Q: The target is a DUF5615 domain-containing protein, possibly one domain of it, with this sequence: MKFLLDANLSPETADFLRRLFFDAKSLIEMGLGGLDDEEVIRLARKEGRAVITFDLDFGEIFYFSDPRQRGGAIVLRLEDQRVENVNAVLEAFLDRWKSKKNLKTLGRKLIILEQDRFRIIS

The starting binder is this nanobody: QVQLVETGGGLVQAGGSLRLSCATSGFIFSINAMGWYRQAPGKERELVASIMTGGSSNYADSVKGRFTISRDNAKNTISLEMNSLKPDDTAVYYCNILGYGGKPSDNWGQGTQVTVSS

Predicted complex (target, then binder):
Amino acid sequence: MKFLLDANLSPETADFLRRLFFDAKSLIEMGLGGLDDEEVIRLARKEGRAVITFDLDFGEIFYFSDPRQRGGAIVLRLEDQRVENVNAVLEAFLDRWKSKKNLKTLGRKLIILEQDRFRIIS
Amino acid sequence: QVQLVETGGGLVQAGGSLRLSCATSGFIFSINAMGWYRQAPGKERELVASIMTGGSSNYADSVKGRFTISRDNAKNTISLEMNSLKPDDTAVYYCNILGYGGKPSDNWGQGTQVTVSS
């Protein structure tokens, strides 16, 4: 499963996901924090990456912009946005998802991820 | 303080198997993702397997299909079952917390030596 982290997430989150052996890239680590939404969408699609972001509007645009090949998105809706909490919430979600479902399906879903629950927009 | 005690290493012929164990204390085990690392002579310590709090496991490509990480939250232990061992697996093996806000803890155990002969 491959991820692209939007510029509003810390590069330390990409580092953490890589320690879980996910293929994760951060726009900040790449020096691409200034890309506009269209450029980020093109990059994520070119590399086959699901996007992780705090921005619901961006996540929805990415997911819905190509109805024939929907891109996967995880939109974080958290009051506590410290890196430690973000990483713990992502770990718990990915753990639950991997344990009960094929991770390949995640790459084509829009997920709204909150502190203690998630919703799948299908 | 985090304490980590690795056991189960030894000398084994290529193709053989070993099971490593890591006893942990000094932190809340059940809410932490854990990993097995190894360090061969002259190389950097590398993560080879990780296990999430709910038990999902993940592996480096070099060990996938051969190694199995598991955890026992009741005993505060993690284990590494190593099968089809190769001489390239020779290293000191360590366990540690993965760390949510950064790097693994600075409190490494002594490790356990695994030596795979051809």
């Amino acid at each position: 499963m491959k991820f692209l982290l939007d510029a509003n997430l810390s590069p330390e989150t990409a580092d953490f996901l890589r320690r879980l052996f996910f293929d994760a890239k951060s726009l900040i680590e790449m020096g691409l924090g200034g890309l506009d939404d269209e450029e980020v969408i093109r990059l994520a699609r070119k590399e086959g990456r699901a996007v992780i972001t705090f921005d619901l509007d961006f996540g929805e645009i990415f997911y819905f912009s190509d109805p024939r090949q929907r891109g996967g998105a995880i939109v974080l809706r958290l009051e506590d946005q410290r890196v430690e909490n973000v990483n713990a919430v992502l770990e718990a979600f990915l753990d639950r998802w991997k344990s009960k479902k094929n991770l390949k399906t995640l790459g084509r879903k829009l997920i709204i991820l909150e502190q203690d629950r998630f919703r799948i927009i299908s | 303080q985090v304490q980590l005690v690795e056991t189960g290493g030894g000398l084994v012929q290529a193709g053989g198997s070993l099971r490593l164990s890591c006893a942990t204390s000094g932190f809340i085990f059940s809410i932490n993702a854990m990993g097995w690392y190894r360090q061969a002579p002259g190389k950097e310590r590398e993560l080879v397997a990780s296990i999430m709090t709910g038990g999902s496991s993940n592996y480096a490509d070099s060990v996938k299909g051969r190694f199995t990480i598991s955890r026992d939250n009741a005993k505060n232990t993690i284990s590494l079952e190593m099968n089809s061992l190769k001489p390239d697996d020779t290293a000191v093996y360590y366990c540690n917390i993965l760390g949510y806000g950064g790097k693994p803890s600075d409190n490494w155990g002594q490790g356990t030596q695994v030596t795979v002969s051809s």

What does the site look like?

A: It is mostly helical. The target's Phe16, Arg19 and Leu20, with loop residues Phe21 and Phe22, form a largely hydrophobic patch beside a polar stretch that includes Glu84, Asn87, Glu91, Asp95 and Lys98. The nanobody meets it through CDR2, CDR3 and framework residues Leu47 and Ala60. All structures and binding effects here are computed, not measured.

Numbering is sequential along each chain, not by an antibody scheme. Every change is made in the binder and compared with the baseline, the best design so far.

Q: What does the first trial, Gly54Asn in CDR2, do?

A: Predicted binding is far weaker. The glycine's backbone hydrogen-bonds to the target's Asp95, while the variant has no reliable pose. The loop may need a backbone shape that glycine adopts most easily.

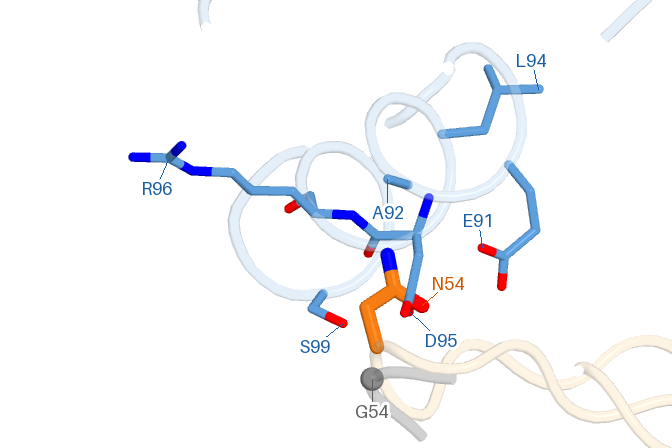
Gly54Asn is overlaid on the baseline near the target's Asp95 and Arg96, with the old side chain gray, the new orange and target residues blue. Dashes in these pictures mark polar contacts in a single prediction; some don't hold up in repeat predictions, and the text doesn't count them.

Q: And the smaller Gly54Ser?

A: It also comes out far behind in the prediction. No dependable pose replaces the one bonded to the target's Asp95, suggesting that even a small side chain is costly here.

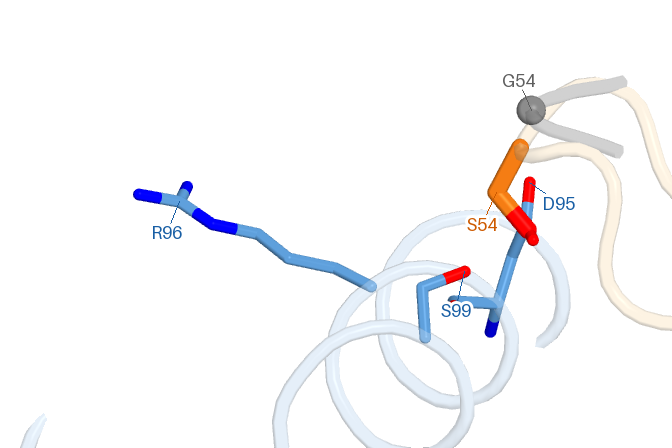
Gly54Ser is overlaid on the baseline beside the target's Asp95, Arg96 and Ser99.

Q: What about Thr53Ile/Ser57Ile/Asn58Gln in CDR2 with Leu98Ala in CDR3?

A: The set is predicted to impair binding severely. The original residues hydrogen-bond to the target's Glu91, Lys98 and Arg19, and the variant's placement is uncertain. Isoleucine lacks the hydroxyl that position 53 offers Glu91, but no single change can be blamed.

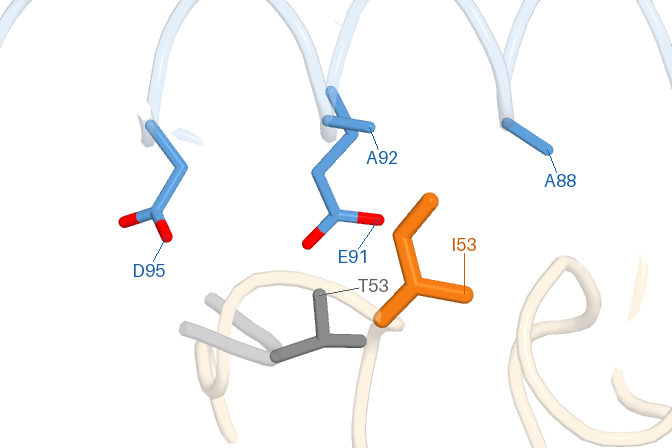
Thr53Ile is shown with the target's Glu91 and Asp95.

Q: How does Ser50Glu in CDR2 fare?

A: Predicted binding is much weaker, with no trustworthy pose. The serine hydrogen-bonds to the backbone of the target's Arg19 and rests against Phe21. Glutamate is probably too long, and its charge ill suited to that hydrophobic setting.

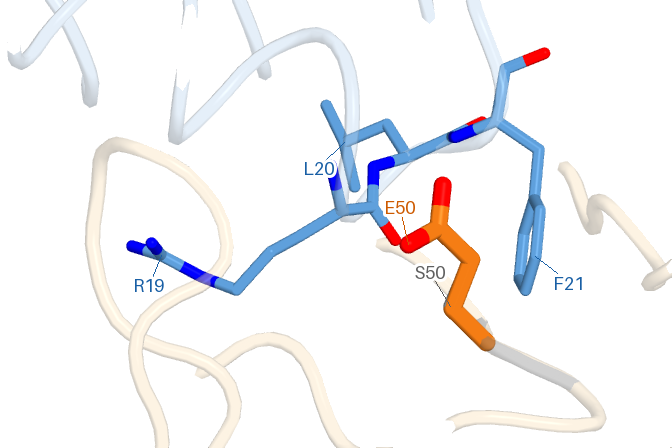
Ser50Glu is overlaid on the baseline near the target's Arg19, Leu20 and Phe21.

Q: And Ala33Pro/Thr53Ser/Gly99Thr/Pro104Gln, spanning all three CDRs?

A: This comes out ahead in the prediction and becomes the baseline. Pro33 lies against the target's Phe16, where alanine only grazed Glu91, and Gln104 adds a hydrogen bond to the target's Arg19. Ser53 and Thr99 preserve the bonds to Glu91 and Arg19 respectively, though binder Leu98 loses its own to Arg19. This trial cannot apportion the credit.

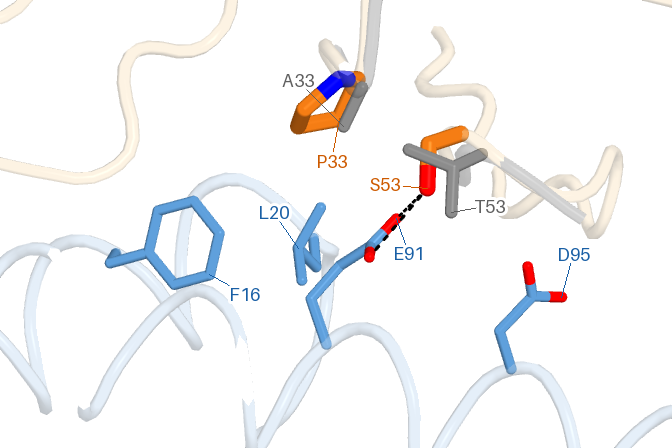
Thr53Ser and Ala33Pro are shown with the target's Phe16, Leu20 and Glu91.

Q: What happens with Asn58Leu in CDR2?

A: It is predicted to strengthen binding and is carried forward. Asparagine hydrogen-bonds to the target's Leu20 backbone and Lys98, whereas leucine nestles among Leu20, Phe21, Phe22 and Lys98. Binder Ser50 also gains a bond to the Arg19 backbone, while Ser57 loses one to Lys98. Covering this greasy patch seems worth more than the lost hydrogen bonds.

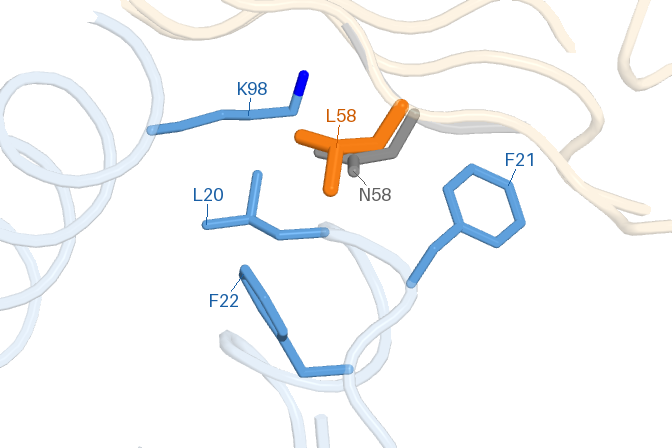
Asn58Leu is shown among the target's Leu20, Phe21, Phe22 and Lys98.

Q: What about reverting CDR1 with Pro33Ala?

A: Predicted binding is weaker, so proline stays. Alanine still touches the target's Phe16, and Glu91 too, but other contacts shift: binder Tyr100 leaves Phe16 as Thr99 reaches it, and Leu58 leaves Phe22. Proline's rigid ring may help seat the surrounding loops.

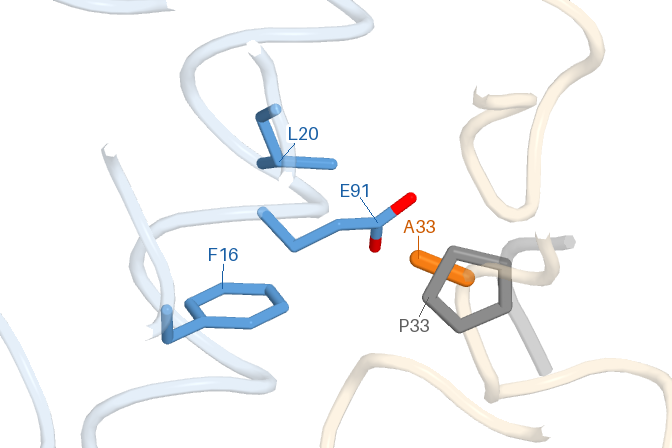
Pro33Ala is shown with the target's Phe16, Leu20 and Glu91.

Q: And Tyr100Phe in CDR3?

A: Predicted binding is essentially unchanged, and the baseline keeps tyrosine. Both rings lie against the target's Phe16, Glu84, Asn87, Ala88 and Glu91. The hydroxyl's bond to Glu91 disappears, as does binder Ser50's to Arg19, so neither seems decisive.

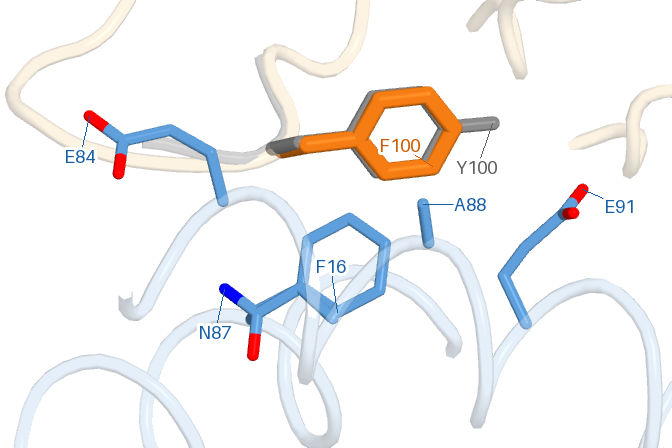
Tyr100Phe is shown with the target's Phe16, Asn87 and Glu91.

Q: What does Ile28Thr in CDR1 do?

A: It is predicted to improve binding and joins the baseline. Neither residue touches the target consistently, and binder Ser50 loses a contact with the target's Leu20, so the contacts do not explain the gain.

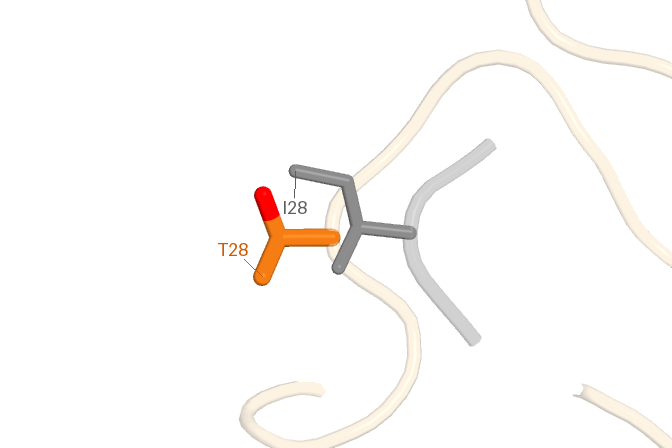
Ile28Thr is shown with no target residue close enough to draw.

Q: How about Ser105Leu in CDR3?

A: It comes out level in the prediction and is not kept. Neither side chain makes lasting contact with the target, and a new contact between binder Ser56 and the target's Lys98 brings no evident benefit.

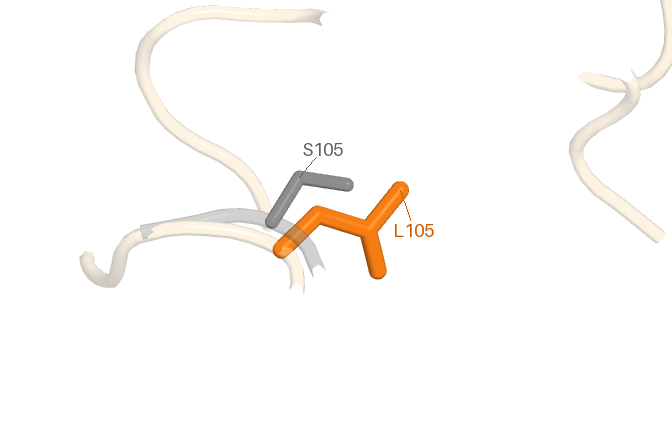
Ser105Leu is shown without any target residue in range.

Q: And Pro33Ile/Leu58Asn/Thr99Gly/Gln104Pro?

A: This falls far behind in the prediction, without a reliable pose. In the current baseline, Pro33 and Thr99 rest on the target's Phe16, Thr99 bonds to Asn87, Leu58 covers Phe21, and Gln104 bonds to Arg19. Undoing Asn58Leu plausibly contributes, but the effects cannot be separated.

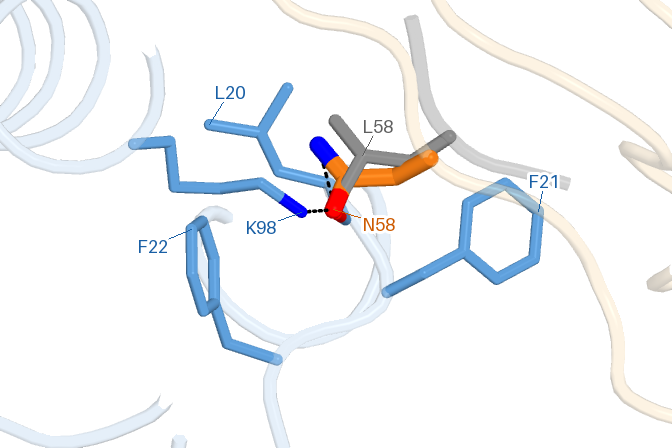
Leu58Asn is shown with the target's Leu20, Phe21, Phe22 and Lys98.

Q: What about Ser50Gly/Ser53Tyr/Gly55Arg in CDR2 with Thr99Ile?

A: They are predicted to weaken binding greatly, and the pose is uncertain. Binder positions 50, 53 and 99 give up small hydroxyl side chains that hydrogen-bond to the target's Arg19, Glu91 and Asn87. Those losses, or the added bulk, could be responsible.

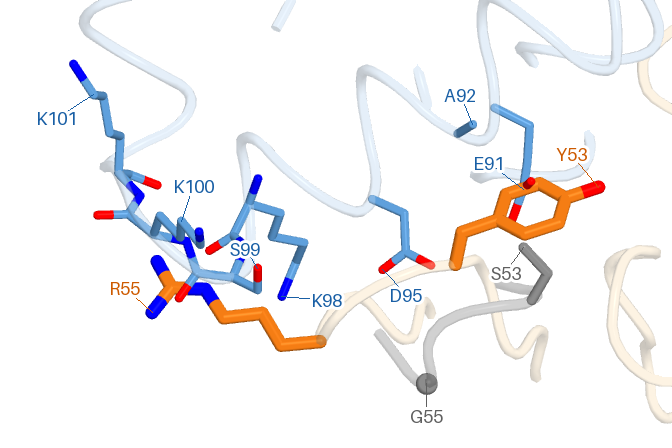
Ser53Tyr and Gly55Arg are overlaid on the baseline near the target's Glu91, Asp95 and Lys98.

Q: How does Gln104Glu in CDR3 fare?

A: It comes out behind in the prediction, so glutamine stays. Glutamate turns the hydrogen bond with the target's Arg19 into a salt bridge, and binder Gly102 gains a backbone bond there. These contacts do not explain the loss, though stripping water from a charged group can cost more than pairing it returns.

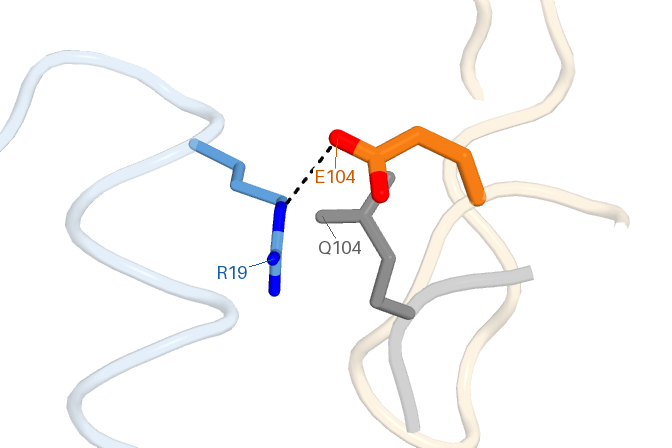
Gln104Glu is shown beside the target's Arg19.

Q: And Gly55Lys in CDR2?

A: Predicted binding is weaker, and the change is dropped. Both residues merely brush the target's Asp95, so lysine gains no salt bridge. The cost may lie in loop shape.

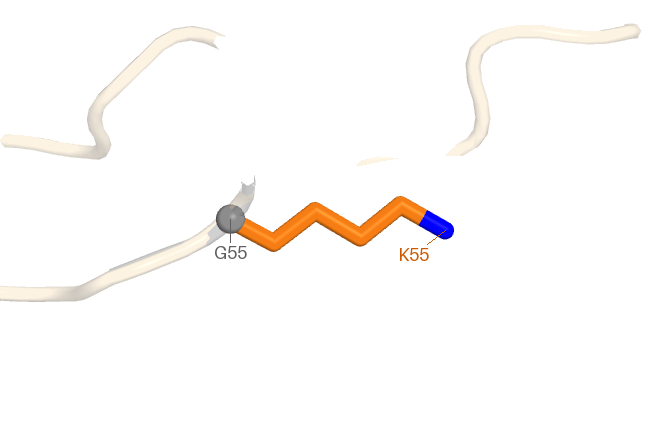
Gly55Lys is shown with no target residue near enough to include.

Q: What happens with Pro33Lys/Ser53Arg/Gly101Lys/Gln104Trp?

A: Predicted binding is far weaker, with no dependable pose. Large side chains replace residues that meet the target's Phe16, Glu91 and Arg19, and a glycine that skims Glu84. Crowding may outweigh any attraction to those glutamates, though no change is isolated.

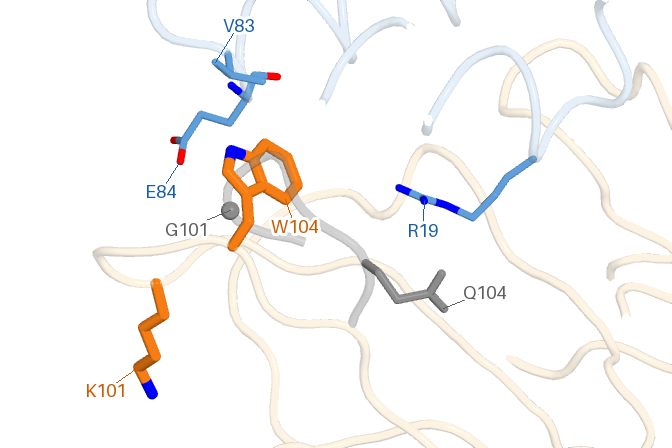
Gln104Trp and Gly101Lys are overlaid on the baseline near the target's Arg19, Val83 and Glu84.

Q: What about Gly54Leu/Ser56Asp in CDR2 with Thr99Pro/Gly102Ser in CDR3?

A: The combination is predicted to impair binding heavily. Leu54 keeps the backbone bond to the target's Asp95, but Asp56 replaces serine's hydrogen bonds to that residue with a nearby like charge. Pro99 trades contacts with the target's Phe16 and Asn87 for a backbone bond to Arg19, which Ser102 just grazes. Repulsion is a plausible cause, alongside the loss of Gly54.

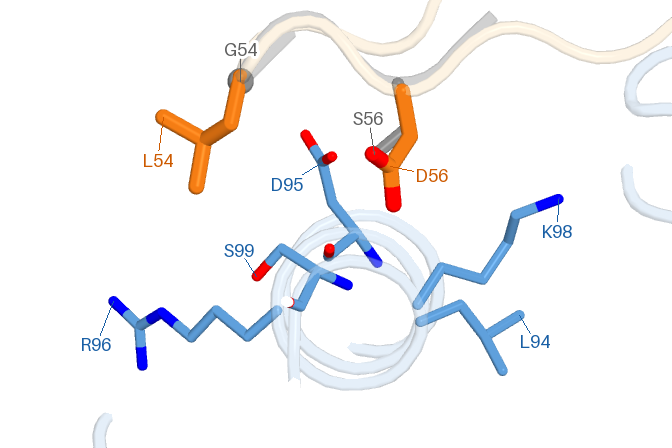
Ser56Asp and Gly54Leu are shown with the target's Asp95 and Lys98.

Q: And Gly55Pro/Ser56Asp/Thr99Asp/Gly102Arg?

A: It comes out far behind in the prediction, and its placement is unreliable. Aspartate again replaces the serine bonded to the target's Asp95, while binder position 99 brings charge to where threonine meets Phe16. Either could hurt, as could losing the glycines.

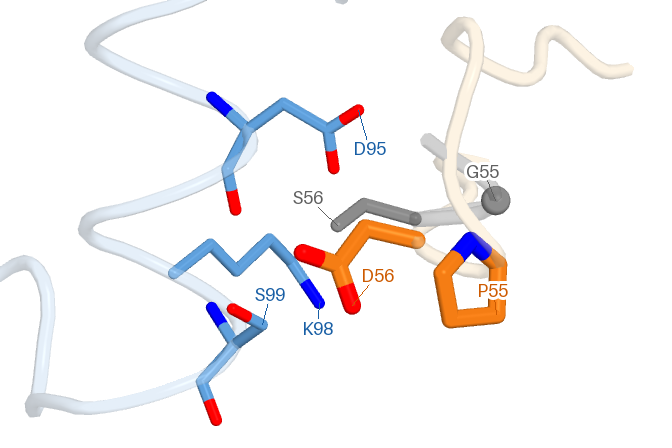
Ser56Asp and Gly55Pro are overlaid on the baseline near the target's Asp95, Lys98 and Ser99.

Q: Which design is best overall?

A: The one carrying Ile28Thr/Ala33Pro/Thr53Ser/Asn58Leu/Gly99Thr/Pro104Gln. Its predicted binding is far stronger than the starting design's, and its interface is modelled with confidence.

Its sequence is: QVQLVETGGGLVQAGGSLRLSCATSGFTFSINPMGWYRQAPGKERELVASIMSGGSSLYADSVKGRFTISRDNAKNTISLEMNSLKPDDTAVYYCNILTYGGKQSDNWGQGTQVTVSS

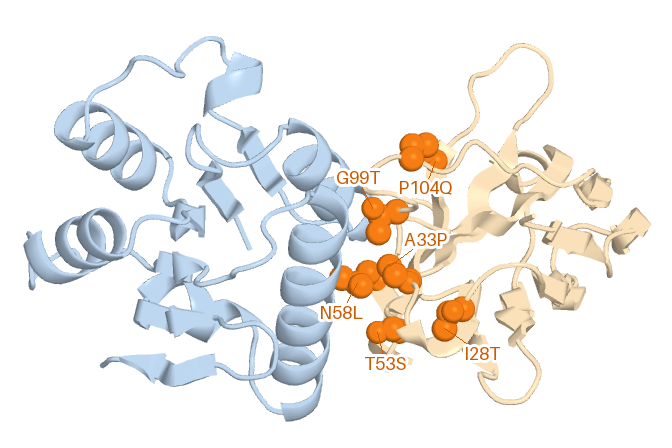
The final complex shows the target in pale blue, the binder in pale orange and side chains that differ from the start as orange spheres.

Q: What does this target want from a binder?

A: The predictions favor nonpolar cover for its hydrophobic patch. Binder Pro33, Leu98 and Thr99 meet the target's Phe16, while binder Leu47, Leu58 and Ala60 meet Phe21. Binder Met52, never varied, spans the target's Leu20, Phe22 and Leu94. Single changes support Pro33 and Leu58, as well as Thr28 away from the interface, and either aromatic ring tried at position 100 serves.

Around that patch, the predictions favor neutral hydrogen-bonding groups: binder Ser50 and Gln104 for the target's Arg19, Ser53 for Glu91, Ser56 for Asp95 and Thr99 for Asn87. They argue against replacing binder Gly54 or placing charge at 50, 55 or 104. Less certainly, since these changes come only in groups, they disfavor bulk at 53 and an acid at 56 facing the target's Asp95.